# Designing a minibinder for an Akkermansia glycaniphila hydrolase fold

The target is an alpha/beta hydrolase fold protein from Akkermansia glycaniphila, possibly a single domain of it.

Target sequence: MPLIYTQEPLPSPSSGKAVPSCITVFIGGFGDWLTGAFFKTMQRVSFPENPETEWRAYYHWDGGSLGMLHDGCSRILHDLSACSESHPDAALLLCGHSYGASAAMHILRQLPFRRDNVLLLTLDAVSRRQPSHRAGGIRHWINCHLTGPFTPIDTIPRIGGRWGHCGDADMNLTFDSSAIASDGHRYAHNRPLPFLTDASHGSPGALAAMQKIVRSLSV

Starting binder sequence: DEEEFQAYQEDVLFLVMNPDSEESELFWEDLSKYLSPEIIKEMRKNVKKLRDFVKKKTGGSGSFSDLSKEDRKEVKEAIVKFVKKILS

Modelled complex:
Amino acid sequence: MPLIYTQEPLPSPSSGKAVPSCITVFIGGFGDWLTGAFFKTMQRVSFPENPETEWRAYYHWDGGSLGMLHDGCSRILHDLSACSESHPDAALLLCGHSYGASAAMHILRQLPFRRDNVLLLTLDAVSRRQPSHRAGGIRHWINCHLTGPFTPIDTIPRIGGRWGHCGDADMNLTFDSSAIASDGHRYAHNRPLPFLTDASHGSPGALAAMQKIVRSLSV
Amino acid sequence: DEEEFQAYQEDVLFLVMNPDSEESELFWEDLSKYLSPEIIKEMRKNVKKLRDFVKKKTGGSGSFSDLSKEDRKEVKEAIVKFVKKILS
Repeated sequence: MPLIYTQEPLPSPSSGKAVPSCITVFIGGFGDWLTGAFFKTMQRVSFPENPETEWRAYYHWDGGSLGMLHDGCSRILHDLSACSESHPDAALLLCGHSYGASAAMHILRQLPFRRDNVLLLTLDAVSRRQPSHRAGGIRHWINCHLTGPFTPIDTIPRIGGRWGHCGDADMNLTFDSSAIASDGHRYAHNRPLPFLTDASHGSPGALAAMQKIVRSLSV
Repeated sequence: DEEEFQAYQEDVLFLVMNPDSEESELFWEDLSKYLSPEIIKEMRKNVKKLRDFVKKKTGGSGSFSDLSKEDRKEVKEAIVKFVKKILS
């Protein structure tokens, strides 16, 4: 039986785990349960200074239709609401790739609560039917995106509607699809780790930038 | 290569999950620019088989949120086998 990449939901508030400094929700894009492109990336990163204080979750965008988010997002929203009540001082970071990034923005619009420590990291976000407009209540949004020519294997971002540069984001990192990433391969939609690790035109990498913000918010 | 392998798996899955959509027709048009008519014909056949499988396993809904972990593995096995064939 082939490997699939299963969701790893947020722990129950009563789990007995150490009090988190950061709750990080990773949302994989279309087909991440099948290919693990973002799952493998999230295994390589951690945001708070002490990883033992990071509560981590991994979800799929499983909406079925490219514009339908309600079925794919309701569990995430439920789990976030429960954790928010129990741990109001933890930084809340949503990190999404591709359709998972647009799902992250959609979820943030639907939050039934307010906090001043909500963070968003979007990695080459796509959607035709979801606006890229900034949800209210986001403290800091880092957007990473590709530019440059599409290749024959880029059907999903070509058809899915790449967000590109987001004027409402606090920081935009742009990567050229014709350039070579730090891992020796061209930047590509389906290899999001370089979007996190690589510097872009004088900016620190998105991972380092977001780590600094999370650290500044930790108690 | 690994990027091609991952990309075509996701393309097949997209076509399985989004029958009769405007996006699906754009997908077929885009793939047709880069893949031979023979490969496109075989891809349509495999997509239909997988759509029928998912519909059967979900009680007619066709929704992947109703698909079990075991049935997702079967879908993946079929997709991987097909994509390996077209890349060989």

All structures and binding effects here are computational predictions, not experimental measurements.

## Helix 2 and the loop at binder position 65

Q: Round 1 mutates the starting binder with E23D/S65K. What happens?

A: Predicted affinity is higher, and this design becomes the template for further mutations. Binder E23 lay against target L66 and I159 and formed a salt bridge with R129; the shorter D23 pairs with target R128 instead. Binder S65 only grazed target D62, whereas K65 reaches a salt bridge with target D71. Either charge pair could explain the gain, as could a new backbone hydrogen bond from binder E3 to target N190.

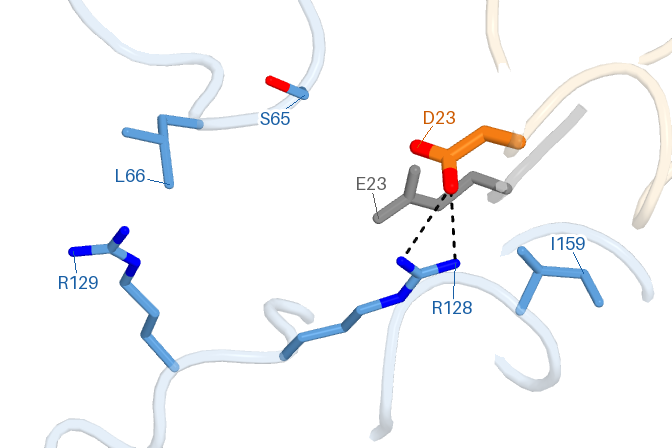
E23D near target R128, R129 and I159, with the old side chain gray, the new one orange and target residues blue. These views use one predicted model apiece and draw its polar contacts as dashes; the text follows the consensus of the predictions, so the two can differ.

## Helix 1 and its neighbors

Q: How does Q9R/D11I fare in round 2?

A: Predicted affinity is much lower, so the template stays. Binder Q9 rested on target L34 and T35, but R9 hardly reaches T35, and binder E10 loses its hydrogen bond to that residue. I11 sits closer to target T155 and I156 than D11 did, which apparently cannot compensate.

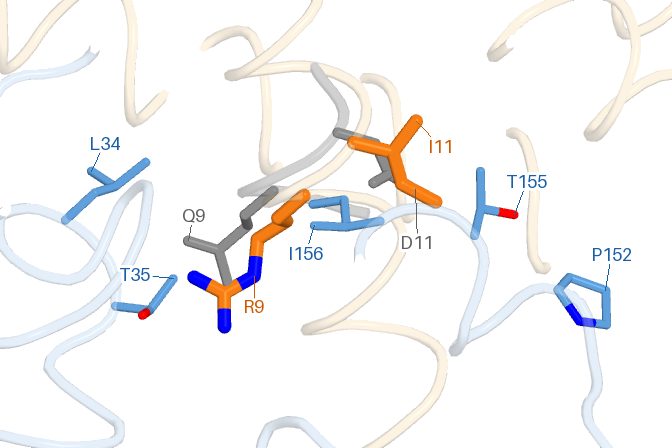
D11I and Q9R beside target L34, T35, T155 and I156.

Q: What does E4N/M17F do in round 3?

A: It lowers predicted affinity. Binder position 4 still touches target I153, and position 17 still touches target F30. Binder Q9 slips off target T35, but the contacts offer no clear explanation.

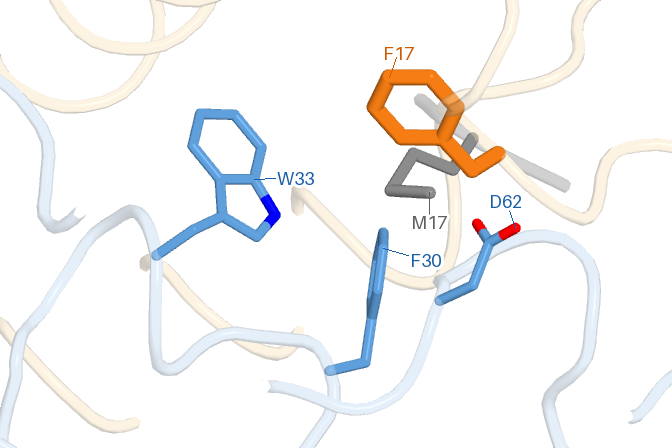
M17F with target F30, W33 and D62.

Q: Round 4 tries E10I/K73R. What is the result?

A: Predicted affinity is about the same, and the template is kept. Isoleucine cannot make binder E10's hydrogen bond to target T35, but it spreads over target F30, G31, T35 and I156, perhaps an even trade. In helix 4, binder R73 keeps the lysine's contacts with target M1 and I4 but loses P2.

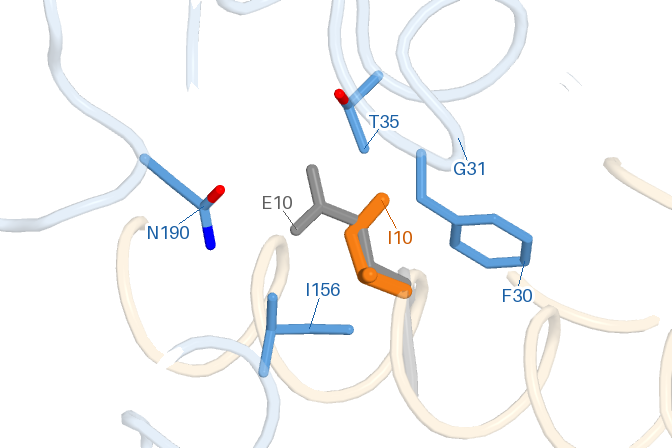
E10I among target F30, G31, T35 and I156.

Q: And Q6N/D11Y in round 5?

A: There is little change in predicted affinity, so neither mutation is kept. Binder N6 touches target T35 as Q6 did. Where D11 barely met the target, Y11 hydrogen-bonds to its backbone from P152 to T155 and lies against I153, T155 and I156. Binder E10 loses its bond to target T35, which may offset this; extra contacts need not mean a better design.

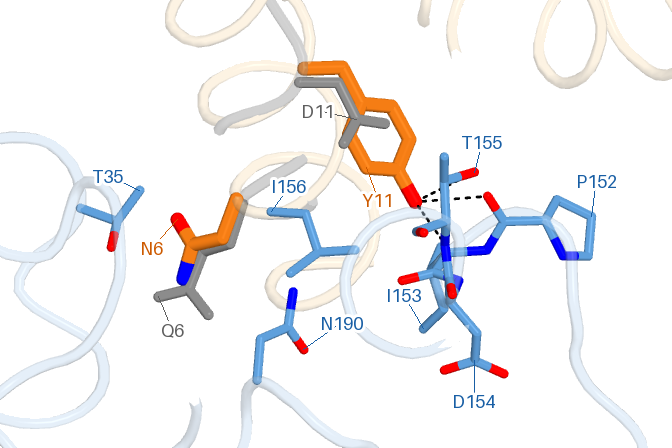
D11Y and Q6N with target T35, N190 and the stretch from P152 to I156.

## The surface around target F30, W33 and L34

Q: Round 6 combines Q6N/F14V/K76R. How does it compare with the template?

A: Its predicted affinity is lower. Binder N6 stays on target T35, and R76 preserves the lysine's hydrogen bonds to the backbone of target L3 and L34. Binder V14 still meets target F30 and adds I156, but has no aromatic ring. Poorer coverage of F30 is a plausible, unisolated cause.

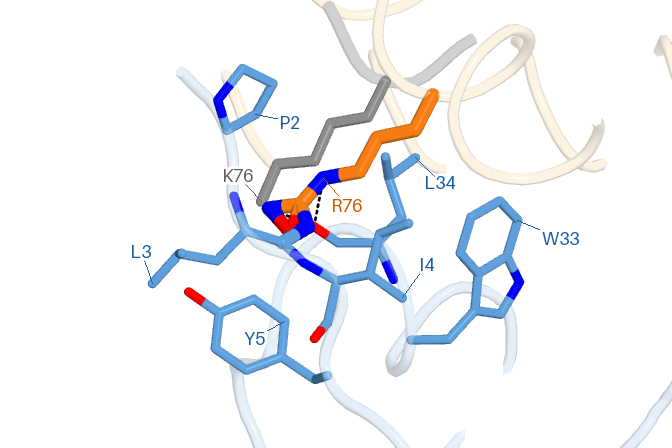
K76R beside target L3, I4, W33 and L34.

Q: What follows from L13Y/R72Q in round 7?

A: The design comes out lower in predicted affinity. Binder Y13 retains the leucine's contacts with target F30, W33 and L34 and adds hydrogen bonds to W33 and D62. However, binder Q72 leaves target W33, where the arginine rested, and binder M17 loses target F30. The larger, more polar tyrosine may disturb this hydrophobic cluster.

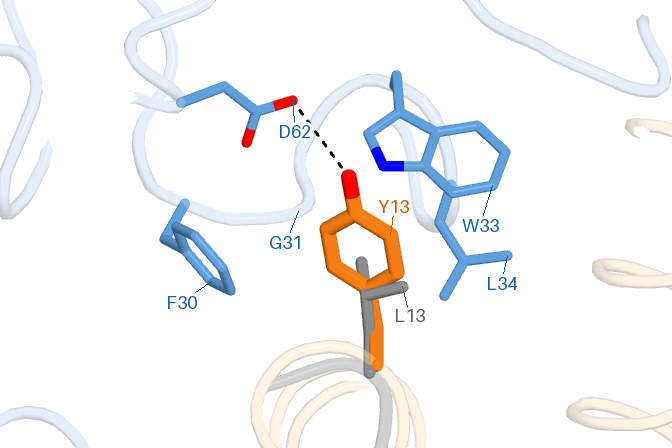
L13Y among target F30, W33, L34 and D62.

## Target T35, N190 and the helix from T155 to I159

Q: Round 8 introduces E3A/Q6N/F27V. What is the effect?

A: Predicted affinity is essentially unchanged, and the template stands. Binder A3 keeps target R191 but loses A188 and the backbone bond to N190, while binder N6 gains a bond to N190's backbone. Binder V27 holds target T155 and I159 but gives up I156, which binder F14 now touches. Neighbors seem to cover for the smaller side chains.

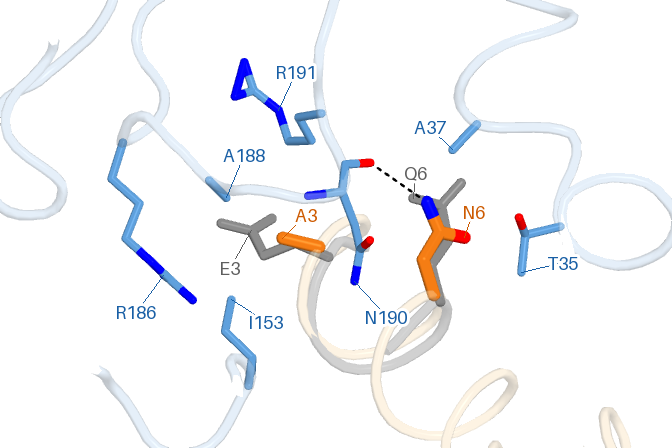
E3A and Q6N near target T35, A188, N190 and R191.

Q: How does Q6N/E10D/D30S do in round 9?

A: Predicted affinity is far lower. Binder N6 remains on target T35, but the shortened D10 leaves it for I156. Binder D30 had a hydrogen bond to target T155 and a salt bridge with R158; neutral S30 keeps only a hydrogen bond to R158. Since Q6N appeared in rounds with no net change, the other mutations are likelier causes.

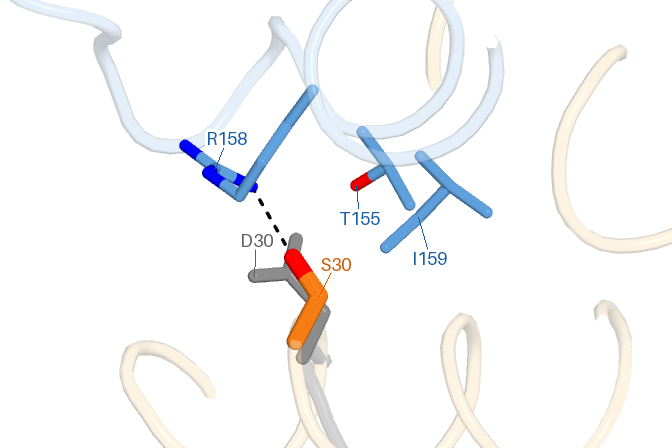
D30S facing target T155, R158 and I159.

Q: Round 10 pairs E10N/F27V. What happens?

A: The pair gives lower predicted affinity. Binder N10 only brushes target T35 and its surroundings, and V27 again loses target I156. F27V was tolerated in round 8, so suspicion falls on N10, which offers neither glutamate's hydrogen bond nor isoleucine's packing.

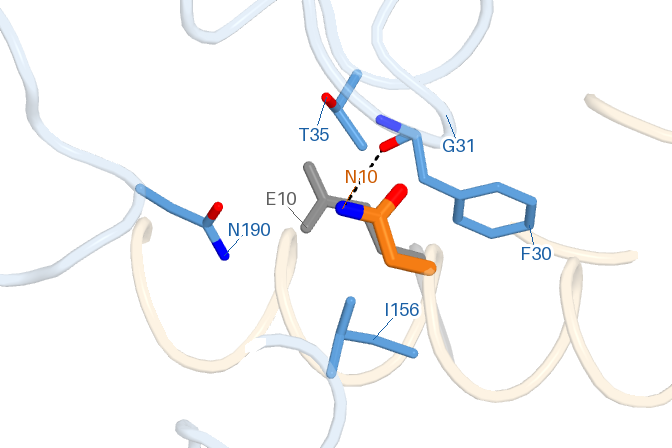
E10N near target F30, T35, I156 and N190.

Q: What about D30Q/F64V/R72V in round 11?

A: Predicted affinity is lower. Binder Q30 still touches target T155 and R158, but trades the salt bridge for a hydrogen bond and loses the bond to T155. Both valines still meet target W33, though with less surface to offer, and binder K69 and K73 lose target I4. Any of these could contribute.

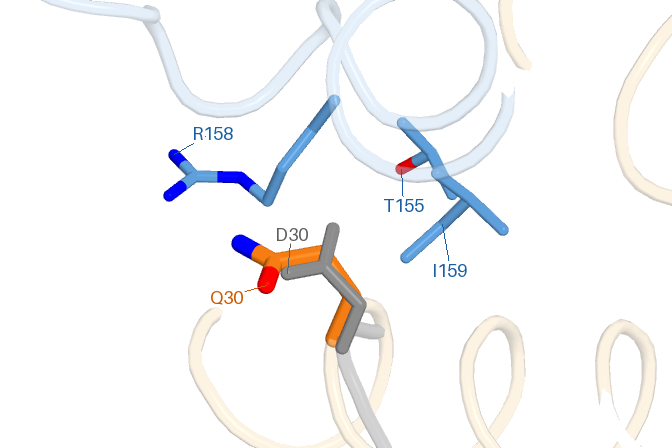
D30Q beside target T155 and R158.

## The target's N-terminus and the interface rim

Q: Round 12 makes Q6E/K76W. How does it fare?

A: Much lower affinity is predicted. Binder E6 loses the glutamine's contact with target T35. Binder W76 touches target M1, L34 and T35 but lacks the lysine's hydrogen bonds to the L3 and L34 backbone, and binder Q9 comes away from both L34 and T35. A bulky ring seems a poor substitute for a slender hydrogen-bond donor.

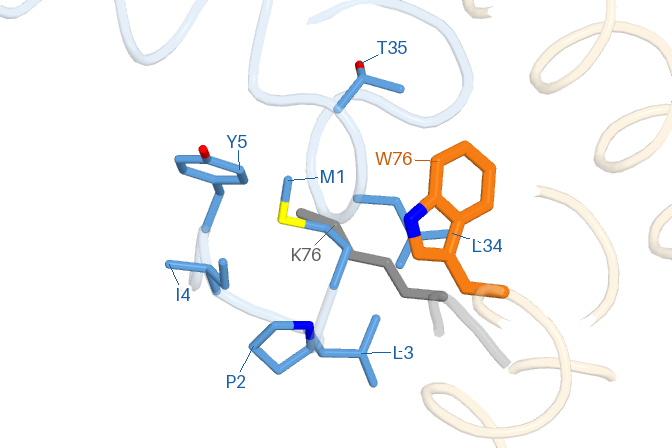
K76W with target M1, L3, L34 and T35.

Q: What does Y8D/L26M do in round 13?

A: It leaves predicted affinity far lower, which the contacts do not explain. Binder Y8 only skimmed target P152, D8 has no lasting contact, and M26 rests on target I159 as the leucine did. Aspartate favors helices poorly, so the cost might lie within the binder.

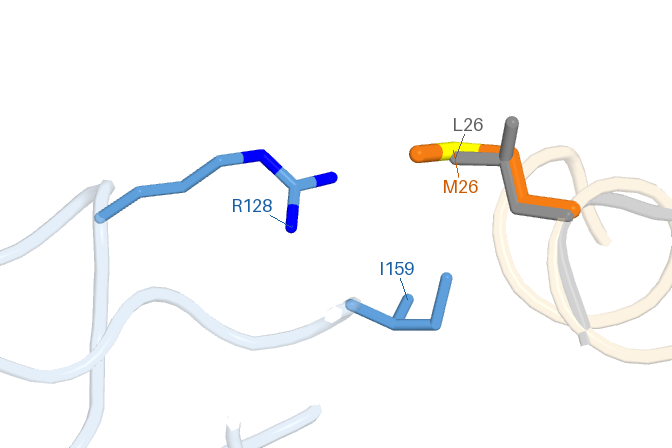
L26M near target R128 and I159.

Q: Round 14 tests E10D/E70G. What is the outcome?

A: Predicted affinity is lower than the template's. As in round 9, binder D10 abandons target T35 for I156. Binder position 70 has no steady target contact either way, but glycine could loosen helix 4.

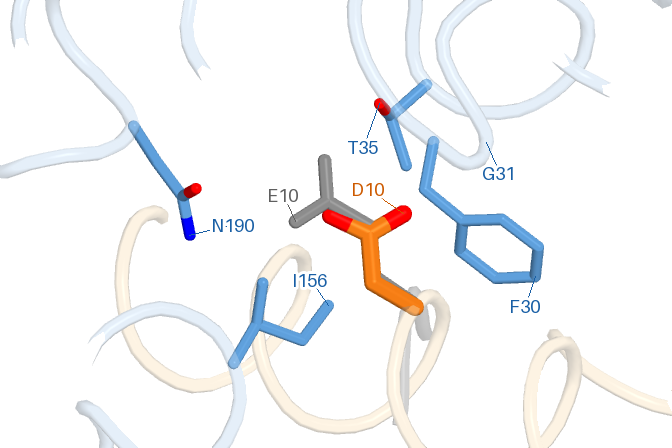
E10D near target T35 and I156.

## Target R128, N190 and the patch beside F30

Q: What comes of Q9Y/D23S/E70T in round 15?

A: Predicted affinity is much lower. No reliable binding arrangement emerges, so the new contacts cannot be read. The mutations replace binder Q9, which lay on target L34 and T35, and remove the charge that paired binder D23 with target R128. Their shares of the loss are unknown.

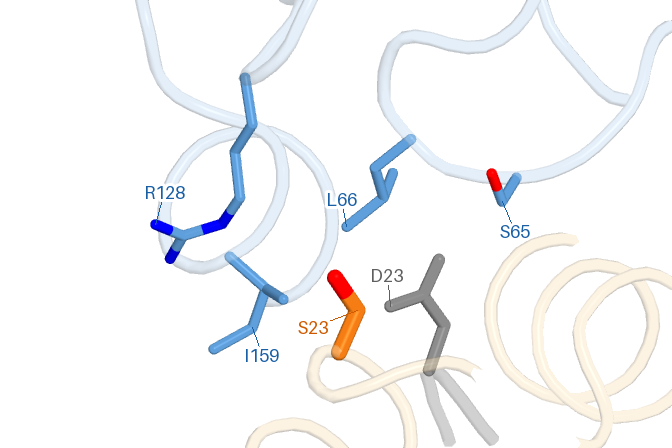
D23S with target L66, R128 and I159.

Q: Round 16 applies E3A/N18F/F27Y. What results?

A: Predicted affinity is higher, and this becomes the template. Binder N18 scarcely touched target G64, whereas F18 settles against target F30 and M68. Binder Y27 keeps the phenylalanine's contacts with target T155, I156 and I159, and A3 retains target R191 and the backbone bond to N190. Extending the hydrophobic patch with F18 is the likeliest explanation, although it is never tested alone.

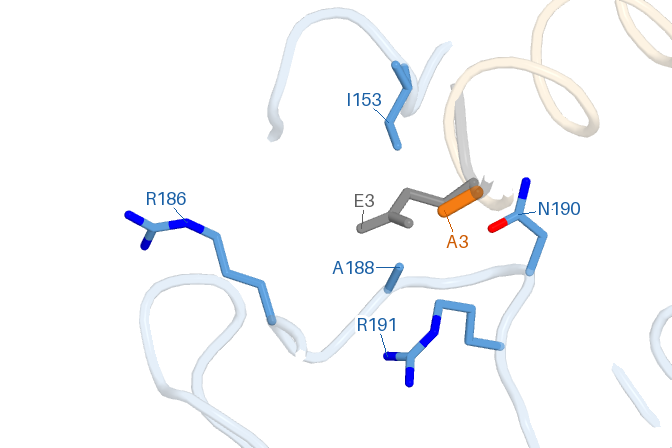
E3A beside target A188, N190 and R191.

## What this target wants

The best design is that of round 16, carrying E3A/N18F/E23D/F27Y/S65K. Its predicted affinity is far higher than the starting binder's, and its interface is modelled with confidence.

Final binder sequence: DEAEFQAYQEDVLFLVMFPDSEDSELYWEDLSKYLSPEIIKEMRKNVKKLRDFVKKKTGGSGSFKDLSKEDRKEVKEAIVKFVKKILS

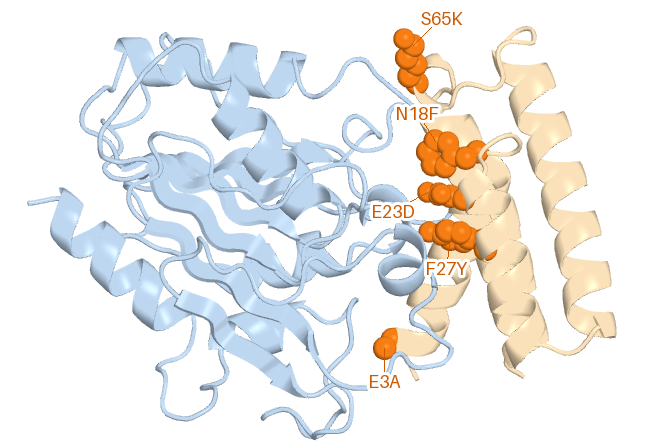
The final complex, with the target pale blue, the binder pale orange and side chains changed from the start as orange spheres.

Because the mutations come in groups, preferences at single positions are inferences. The predictions favor hydrophobic cover for target F30, W33 and L34, supplied by binder L13, F14, M17, F18 and F64. Binder L26 and an aromatic residue at 27 cover target I159, though valine at 27 can be tolerated.

Around this core, they favor aspartates at binder 23 and 30, facing target R128, R129 and R158. Binder K76 suits the backbone of target L3 and L34, and R72 lies along target W33. Near target T35, they favor glutamine at binder 9 and either glutamate or isoleucine at 10, while position 3 can be small.

Changes to avoid, all seen in designs with lower predicted affinity, include short polar residues at binder 10, neutral ones at 23 or 30, large ones at 9, 13 or 76, valine at 14, and potentially helix-weakening mutations such as Y8D and E70G.